Design review of a minibinder against a Bacillota phage protein

The surface the binder covers on this Bacillota phage protein combines a helical face with neighbouring loops, and it mixes small hydrophobic side chains with acidic and basic ones. The binder has 80 residues and lays two helices across it. Nothing here is measured in a laboratory: every structure and every outcome is a computed prediction.

Target sequence: MLIELYEESEVVRLEREAREEEARKKAEDERRKEERRKRYNKEVERTIALENAALDYDTACRIRAYVKAVAASCGHDGLDEETAAWVDWATKKADWFDPTVARDDELFGEREHDKSSSEKVLKKIGQCW

Starting binder: GPSPEERERRAEEREVAEAIQQEALRSIRTLYKRKREIKDDDDESERERASIDAQIEEADARHRDARNVLFELDALEAED

The predicted pose of the binder on its target:
Amino acid sequence: MLIELYEESEVVRLEREAREEEARKKAEDERRKEERRKRYNKEVERTIALENAALDYDTACRIRAYVKAVAASCGHDGLDEETAAWVDWATKKADWFDPTVARDDELFGEREHDKSSSEKVLKKIGQCW
Amino acid sequence: GPSPEERERRAEEREVAEAIQQEALRSIRTLYKRKREIKDDDDESERERASIDAQIEEADARHRDARNVLFELDALEAED
């Protein structure tokens, strides 16, 4: 009877130690999974931000190409004052879209180039007050 | 059409104007970055932002002048 009680106590201890070891391994595995999830999510955010900024750059390039075409349509007489003012205004808008220049706009402020197109859609302000 | 000498002159003028344009854009980028780093609202900070704005305006003028030269060169090439 004492030997059996001693043996049962030892079995209980060994079983407890095995469960504790399995729990430590499981906890470490969960930490690794969480670290991988965080790393993956950060990479998704970085990649989307890059795409959003590249779209803004593309818009800037399109505006500049259009401005060049408008200037070319005026021929050798040069730009009249109204067209020259429009060209200057449009060039500044291209610089506002361009994340590599990041010009502030007098009315719109800074453009957050990393944000999605839906977050940056220009909308008219409805009746406020 | 234009002589070989005129073609070379136009190419040199284009190269110079393009270099000025790129320098001006690089300056504008640097100046806006510096301006965004100034976060205080005291008088010294406002003076520094105003100085940066003046430098941006000067770089804008250089960029605009270079752009106009490039437009003129493009118009000449379109005729030829």

Trial 1. R36M/R67Y/L76P is tried on the starting design. Binder Arg36 hydrogen-bonds to the backbone of target Ala102 and lies against Glu110, binder Arg67 contacts target Val87 and Thr91, and binder Leu76 has no lasting contact. The variant is predicted to be a far worse binder than the starting design. No reliable pose emerges. Losing the arginines and putting proline in a helix are both plausible causes, and they cannot be separated.

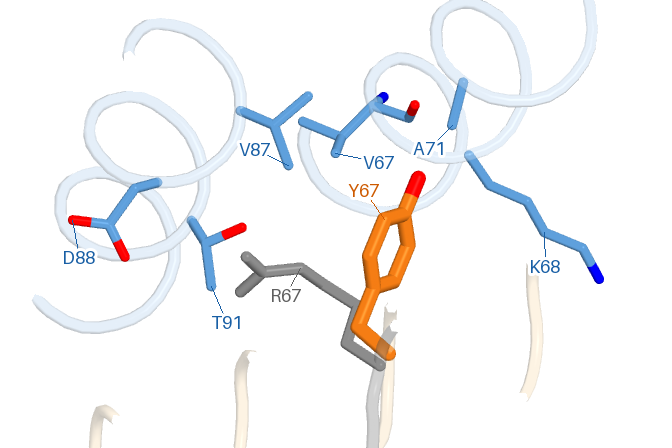
R67Y near target Val87, Asp88 and Thr91, with the variant laid onto the earlier pose, the old side chain gray, the new one orange and target residues blue. Each close-up shows one of several predicted models, with close polar atoms joined by dashes; the text goes by what most predictions agree on, which may be fewer bonds.

Trial 2. A11L/R64N changes binder Ala11, which makes no regular contact, and binder Arg64, which forms a salt bridge with target Asp88. The result is a large loss of predicted binding, and the model cannot place the binder with confidence. Asparagine is short and neutral, so the lost charge pair is the likelier cause, though Leu11 is not tested alone.

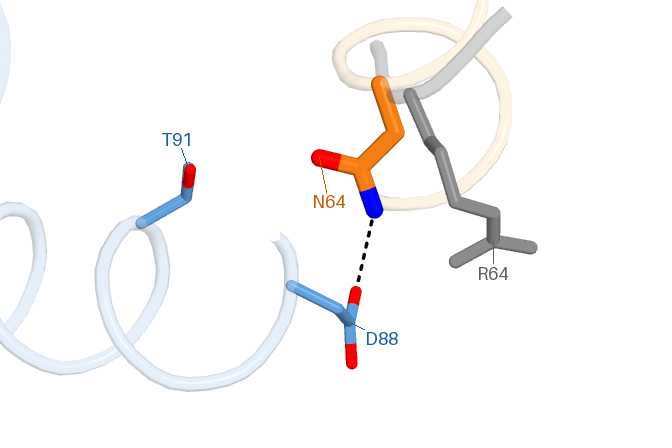
R64N near target Asp88 and Thr91.

Trial 3. K35R/E72R replaces binder Lys35 and Glu72, neither in steady contact with the target. The variant performs better in the prediction and becomes the best design so far. Neither arginine makes a lasting contact here, so the contacts do not explain the gain.

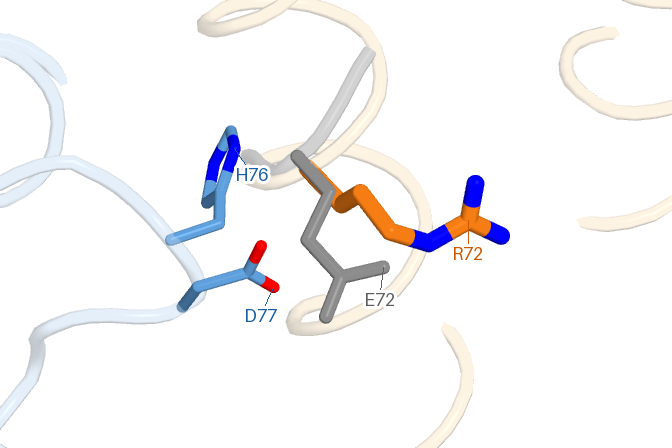
E72R near target His76 and Asp77.

Trial 4. Y32F removes the hydroxyl from binder Tyr32, whose ring rests against target Arg103 and Asp104. Modelled with the target, the variant appears to be a stronger binder and is carried forward. Phe32 keeps the same neighbours. The ring probably supplies the useful packing, while the hydroxyl may cost more to take out of water than it returns.

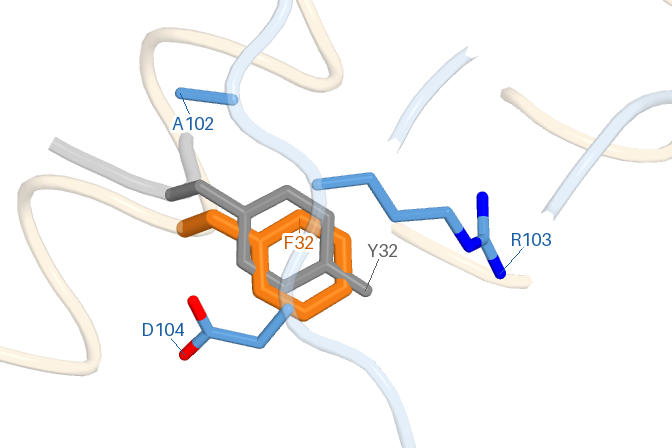
Y32F beside target Ala102, Arg103 and Asp104.

Trial 5. E79S shortens binder Glu79, which lies against target His76 and hydrogen-bonds to it. The variant performs on par with the best design so far in the prediction and is not kept. Ser79 has no regular contact, which suggests that this interaction near the binder's end adds little.

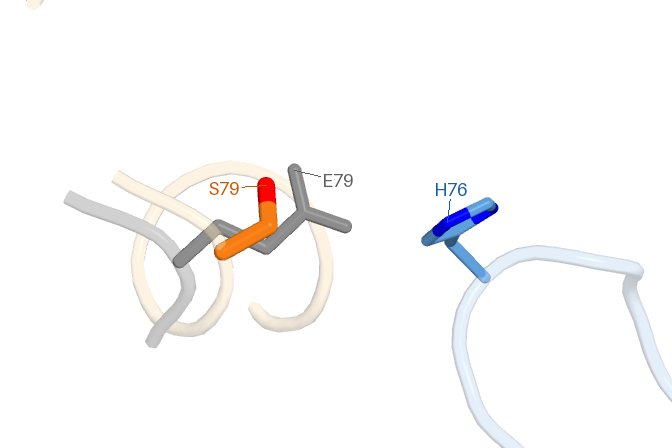
E79S near target His76.

Trial 6. L25R/F32Y/E79S alters binder Leu25 on target Val101, binder Phe32 on target Arg103 and Asp104, and binder Glu79 at target His76. The predicted outcome is a loss of affinity. Arg25 still meets Val101 and pairs with target Asp95, but it also approaches the like charge of the target's own Arg64. Tyr32 keeps the ring contacts, and Ser79 loses His76. Reversing trial 4 could account for the decline, so the effect of Arg25 is uncertain.

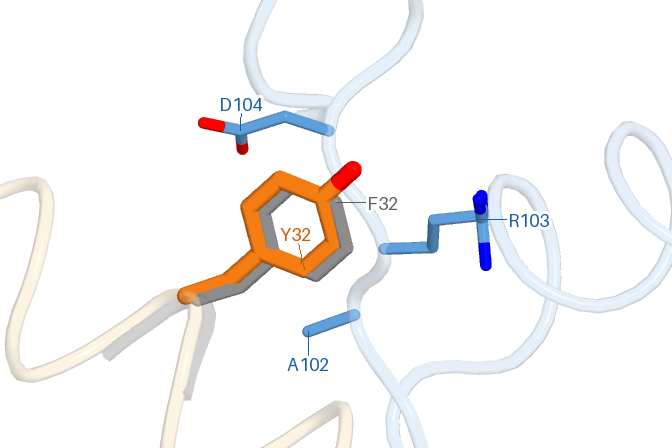
F32Y beside target Ala102, Arg103 and Asp104.

Trial 7. I20T/F71Y/E79S changes binder Ile20, which has no steady partner, binder Glu79 at target His76, and binder Phe71, which nestles among target Lys68, Ala71, Leu79 and Val87. The variant is predicted to bind about as well as the best design so far, which stays in place. Tyr71 keeps Lys68 and Ala71 but leaves Leu79 and Val87, and Ser79 only grazes His76. This patch seems to tolerate a more polar aromatic ring.

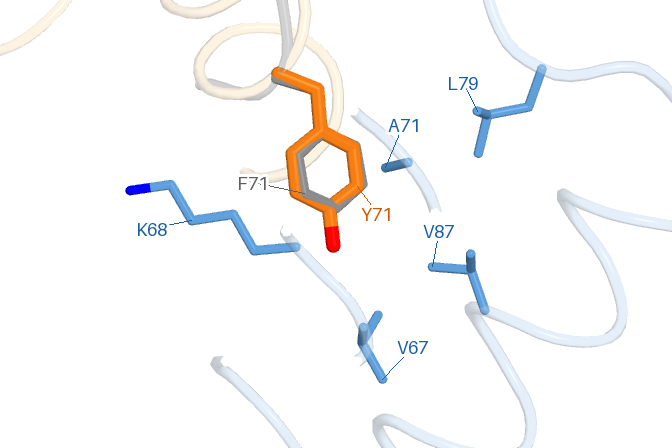
F71Y among target Val67, Lys68, Ala71, Leu79 and Val87.

Trial 8. F32N/H63Y replaces binder Phe32, on target Arg103 and Asp104, and binder His63, which only brushes target Thr91 and Asp95. Computed binding falls far below that of the best design so far. Asn32 merely skims the target loop. Tyr63 settles against Thr91 and binder Arg67 hydrogen-bonds to that threonine, while binder Arg64 loses target Asp88. Lost ring packing is a likely contributor, but Tyr63 may also disturb its neighbours.

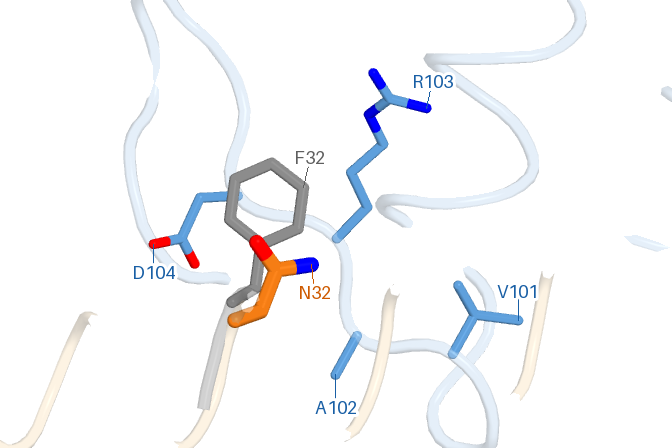
F32N beside the target loop from Val101 to Asp104.

Trial 9. R62D reverses the charge of binder Arg62, which has no lasting target contact. The variant performs on par in the prediction and is not kept. Asp62 finds no partner either, so charge at this position seems to matter little.

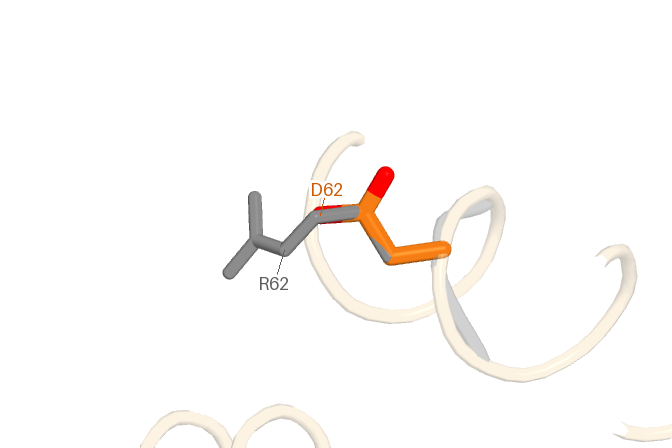
R62D, with no target residue close enough to be drawn.

Trial 10. I28L/R67Y changes binder Ile28, in faint contact with target Val101 and Arg103, and binder Arg67, which lies on target Val87 and now pairs with Asp88. The modelled variant appears to be a much weaker binder. Leu28 sits much as isoleucine does. Tyr67 keeps Val87 but loses the salt bridge, binder Phe71 slips off Val87, and binder Arg64 nears the like charge of target Lys92. Arginine probably suits position 67 because it offers both a chain for packing and a charged tip, although the substitution is not isolated.

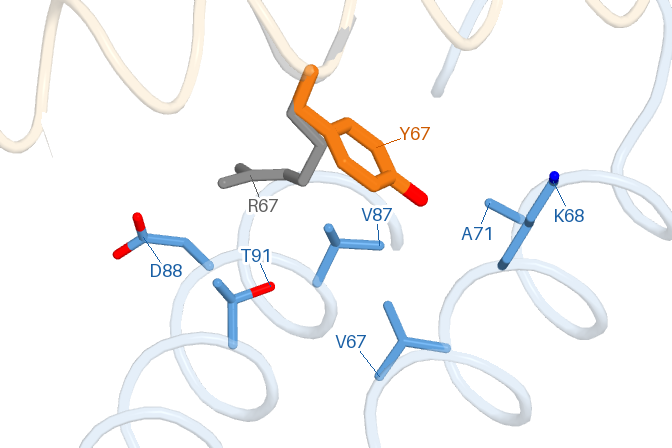
R67Y near target Val87, Asp88 and Thr91.

Trial 11. L25N/R36N/R64Y replaces binder Leu25 on target Val101, binder Arg64 at target Asp88, and binder Arg36, which now forms salt bridges with target Asp104 and Glu110 besides its bond to the Ala102 backbone. The variant performs far worse in the prediction, with no dependable pose. Hydrophobic packing and charge pairing are removed together, so no single substitution can be blamed.

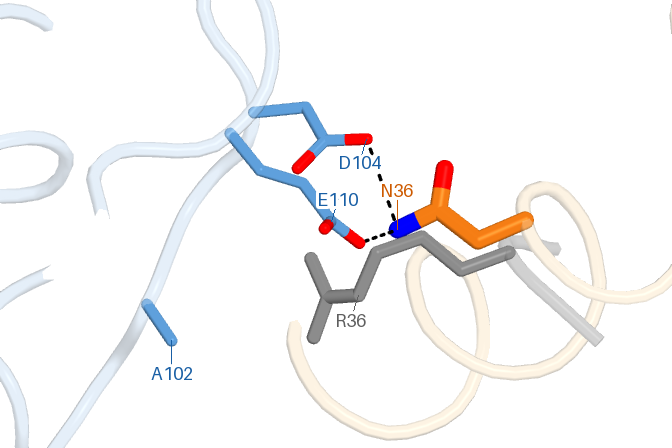
R36N near target Ala102, Asp104 and Glu110.

Trial 12. F32L/R36M changes binder Phe32, on target Arg103 and Asp104, and binder Arg36, which holds target Ala102, Asp104 and Glu110. The predicted outcome is a large loss of affinity, and the binder's placement is unresolved. Leucine lacks the flat ring, and methionine cannot pair with acids. Hydrophobic bulk alone seems insufficient on this charged loop.

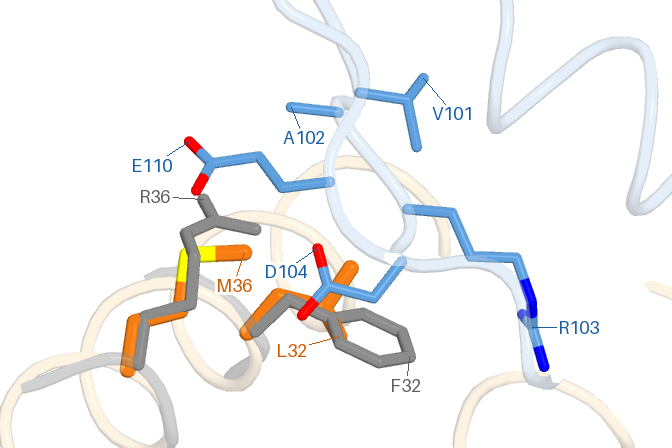
F32L/R36M near target Ala102, Arg103, Asp104 and Glu110, with the variant laid onto the earlier pose.

Trial 13. Q22A/F32Y/E77D changes binder Phe32, on target Arg103 and Asp104, along with binder Gln22 and Glu77, which have no regular partners. The variant is predicted to be a worse binder than the best design so far. Ala22 and Asp77 also lack partners, and Tyr32 packs as phenylalanine does. In agreement with trials 4 and 6, the hydroxyl is the likeliest cause.

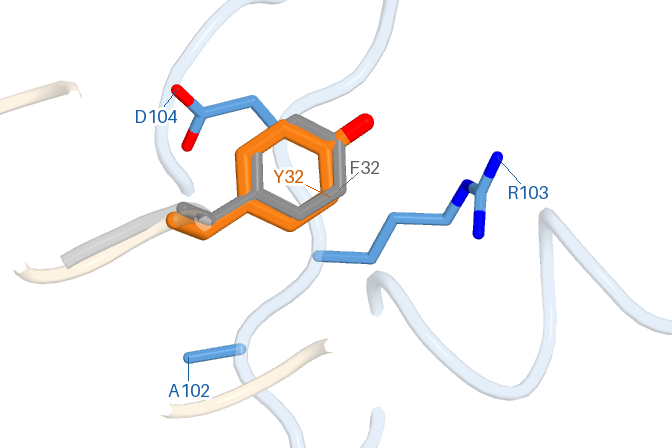
F32Y beside target Ala102, Arg103 and Asp104.

Trial 14. R29Q/F71M replaces binder Arg29, against target Val101, and binder Phe71, among target Lys68, Ala71, Leu79 and Val87. The result is a steep drop in predicted binding. Gln29 keeps Val101 and hydrogen-bonds to the backbone of target Thr100, whereas Met71 retains only Leu79. Since tyrosine is tolerated at 71, the missing ring is the more likely cause, though the lost charge at 29 may contribute.

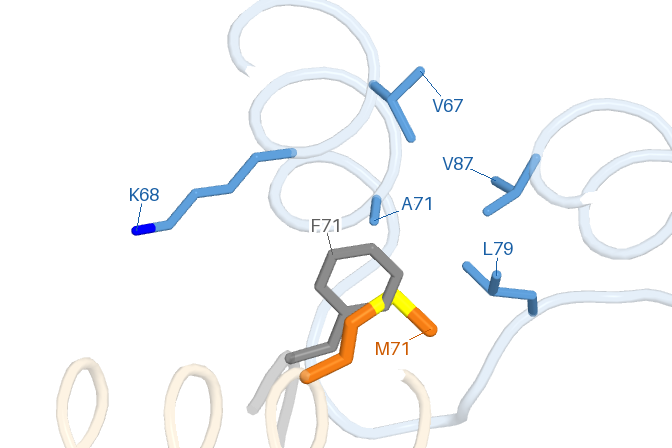
F71M among target Val67, Lys68, Ala71, Leu79 and Val87.

Trial 15. R29H/F32D/D74S alters binder Arg29 on target Val101, binder Phe32 on target Arg103 and Asp104, and binder Asp74, which pairs with target Lys68. The variant performs worse in the prediction. His29 hydrogen-bonds to the Val101 backbone, and Ser74 hardly reaches Lys68. Asp32 bonds to the Asp104 backbone but sits near that residue's negative charge. Binder Arg36 loses its Ala102 bond and its packing on Glu110, and binder Phe71 trades target Leu79 for Val67. New packing of binder Ile28 on target Arg103 and binder Arg67 on target Thr91 may soften the loss.

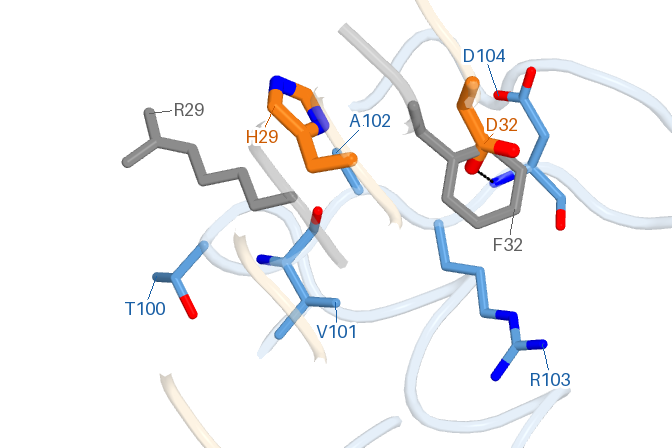
F32D/R29H along the target loop from Thr100 to Asp104.

Trial 16. D53E/E57A/H63E changes binder Asp53 and Glu57, neither in steady contact, and binder His63, which brushes target Thr91 and Asp95. The predicted outcome is a gain of affinity, and the variant is kept. Glu53 and Ala57 have no lasting partners, and Glu63 only grazes Thr91. Elsewhere, binder Arg35 gains a salt bridge with target Asp104, and binder Arg67 packs against Thr91. The benefit may therefore be indirect, and no one substitution can be credited.

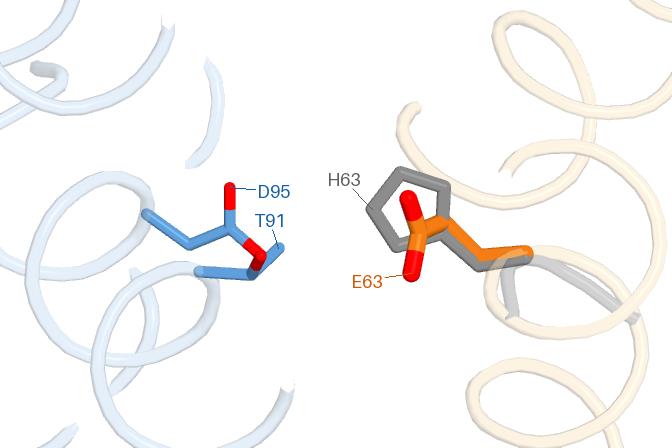
H63E near target Thr91 and Asp95.

The best design overall is that of trial 16, carrying Y32F/K35R/D53E/E57A/H63E/E72R. It is predicted to bind far better than the starting design, with a confidently modelled interface.

Final binder: GPSPEERERRAEEREVAEAIQQEALRSIRTLFKRRREIKDDDDESERERASIEAQIAEADARERDARNVLFRLDALEAED

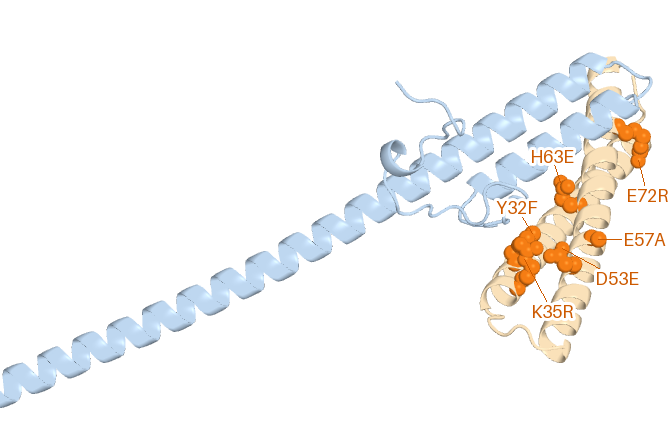
The whole final complex, with the target pale blue, the binder pale orange and side chains that differ from the start as orange spheres.

On the target's loop, the predictions favor phenylalanine at binder position 32 against Arg103 and Asp104, the only gain traced to a single substitution. They also favor arginine at 36, reaching the Ala102 backbone, Asp104 and Glu110. In the final model, binder Arg35 adds to the pairing with Asp104, binder Leu25 and Arg29 cover target Val101, and binder Asp60 pairs with target Lys92 and Arg103.

On the helical face, they favor arginine at binder position 67, across target Val87, Asp88 and Thr91, and an aromatic ring at 71, against target Ala71, Leu79 and Val87. Binder Arg64 has no steady contact in the final model, but both variants that replace it fare far worse, so keeping it is prudent. Binder positions 62 and 79 appear tolerant. The predictions argue against a hydroxyl at 32, against non-aromatic side chains at 32 or 71, and against neutral replacements for Arg36 or Arg67, although most of that evidence comes from combined substitutions.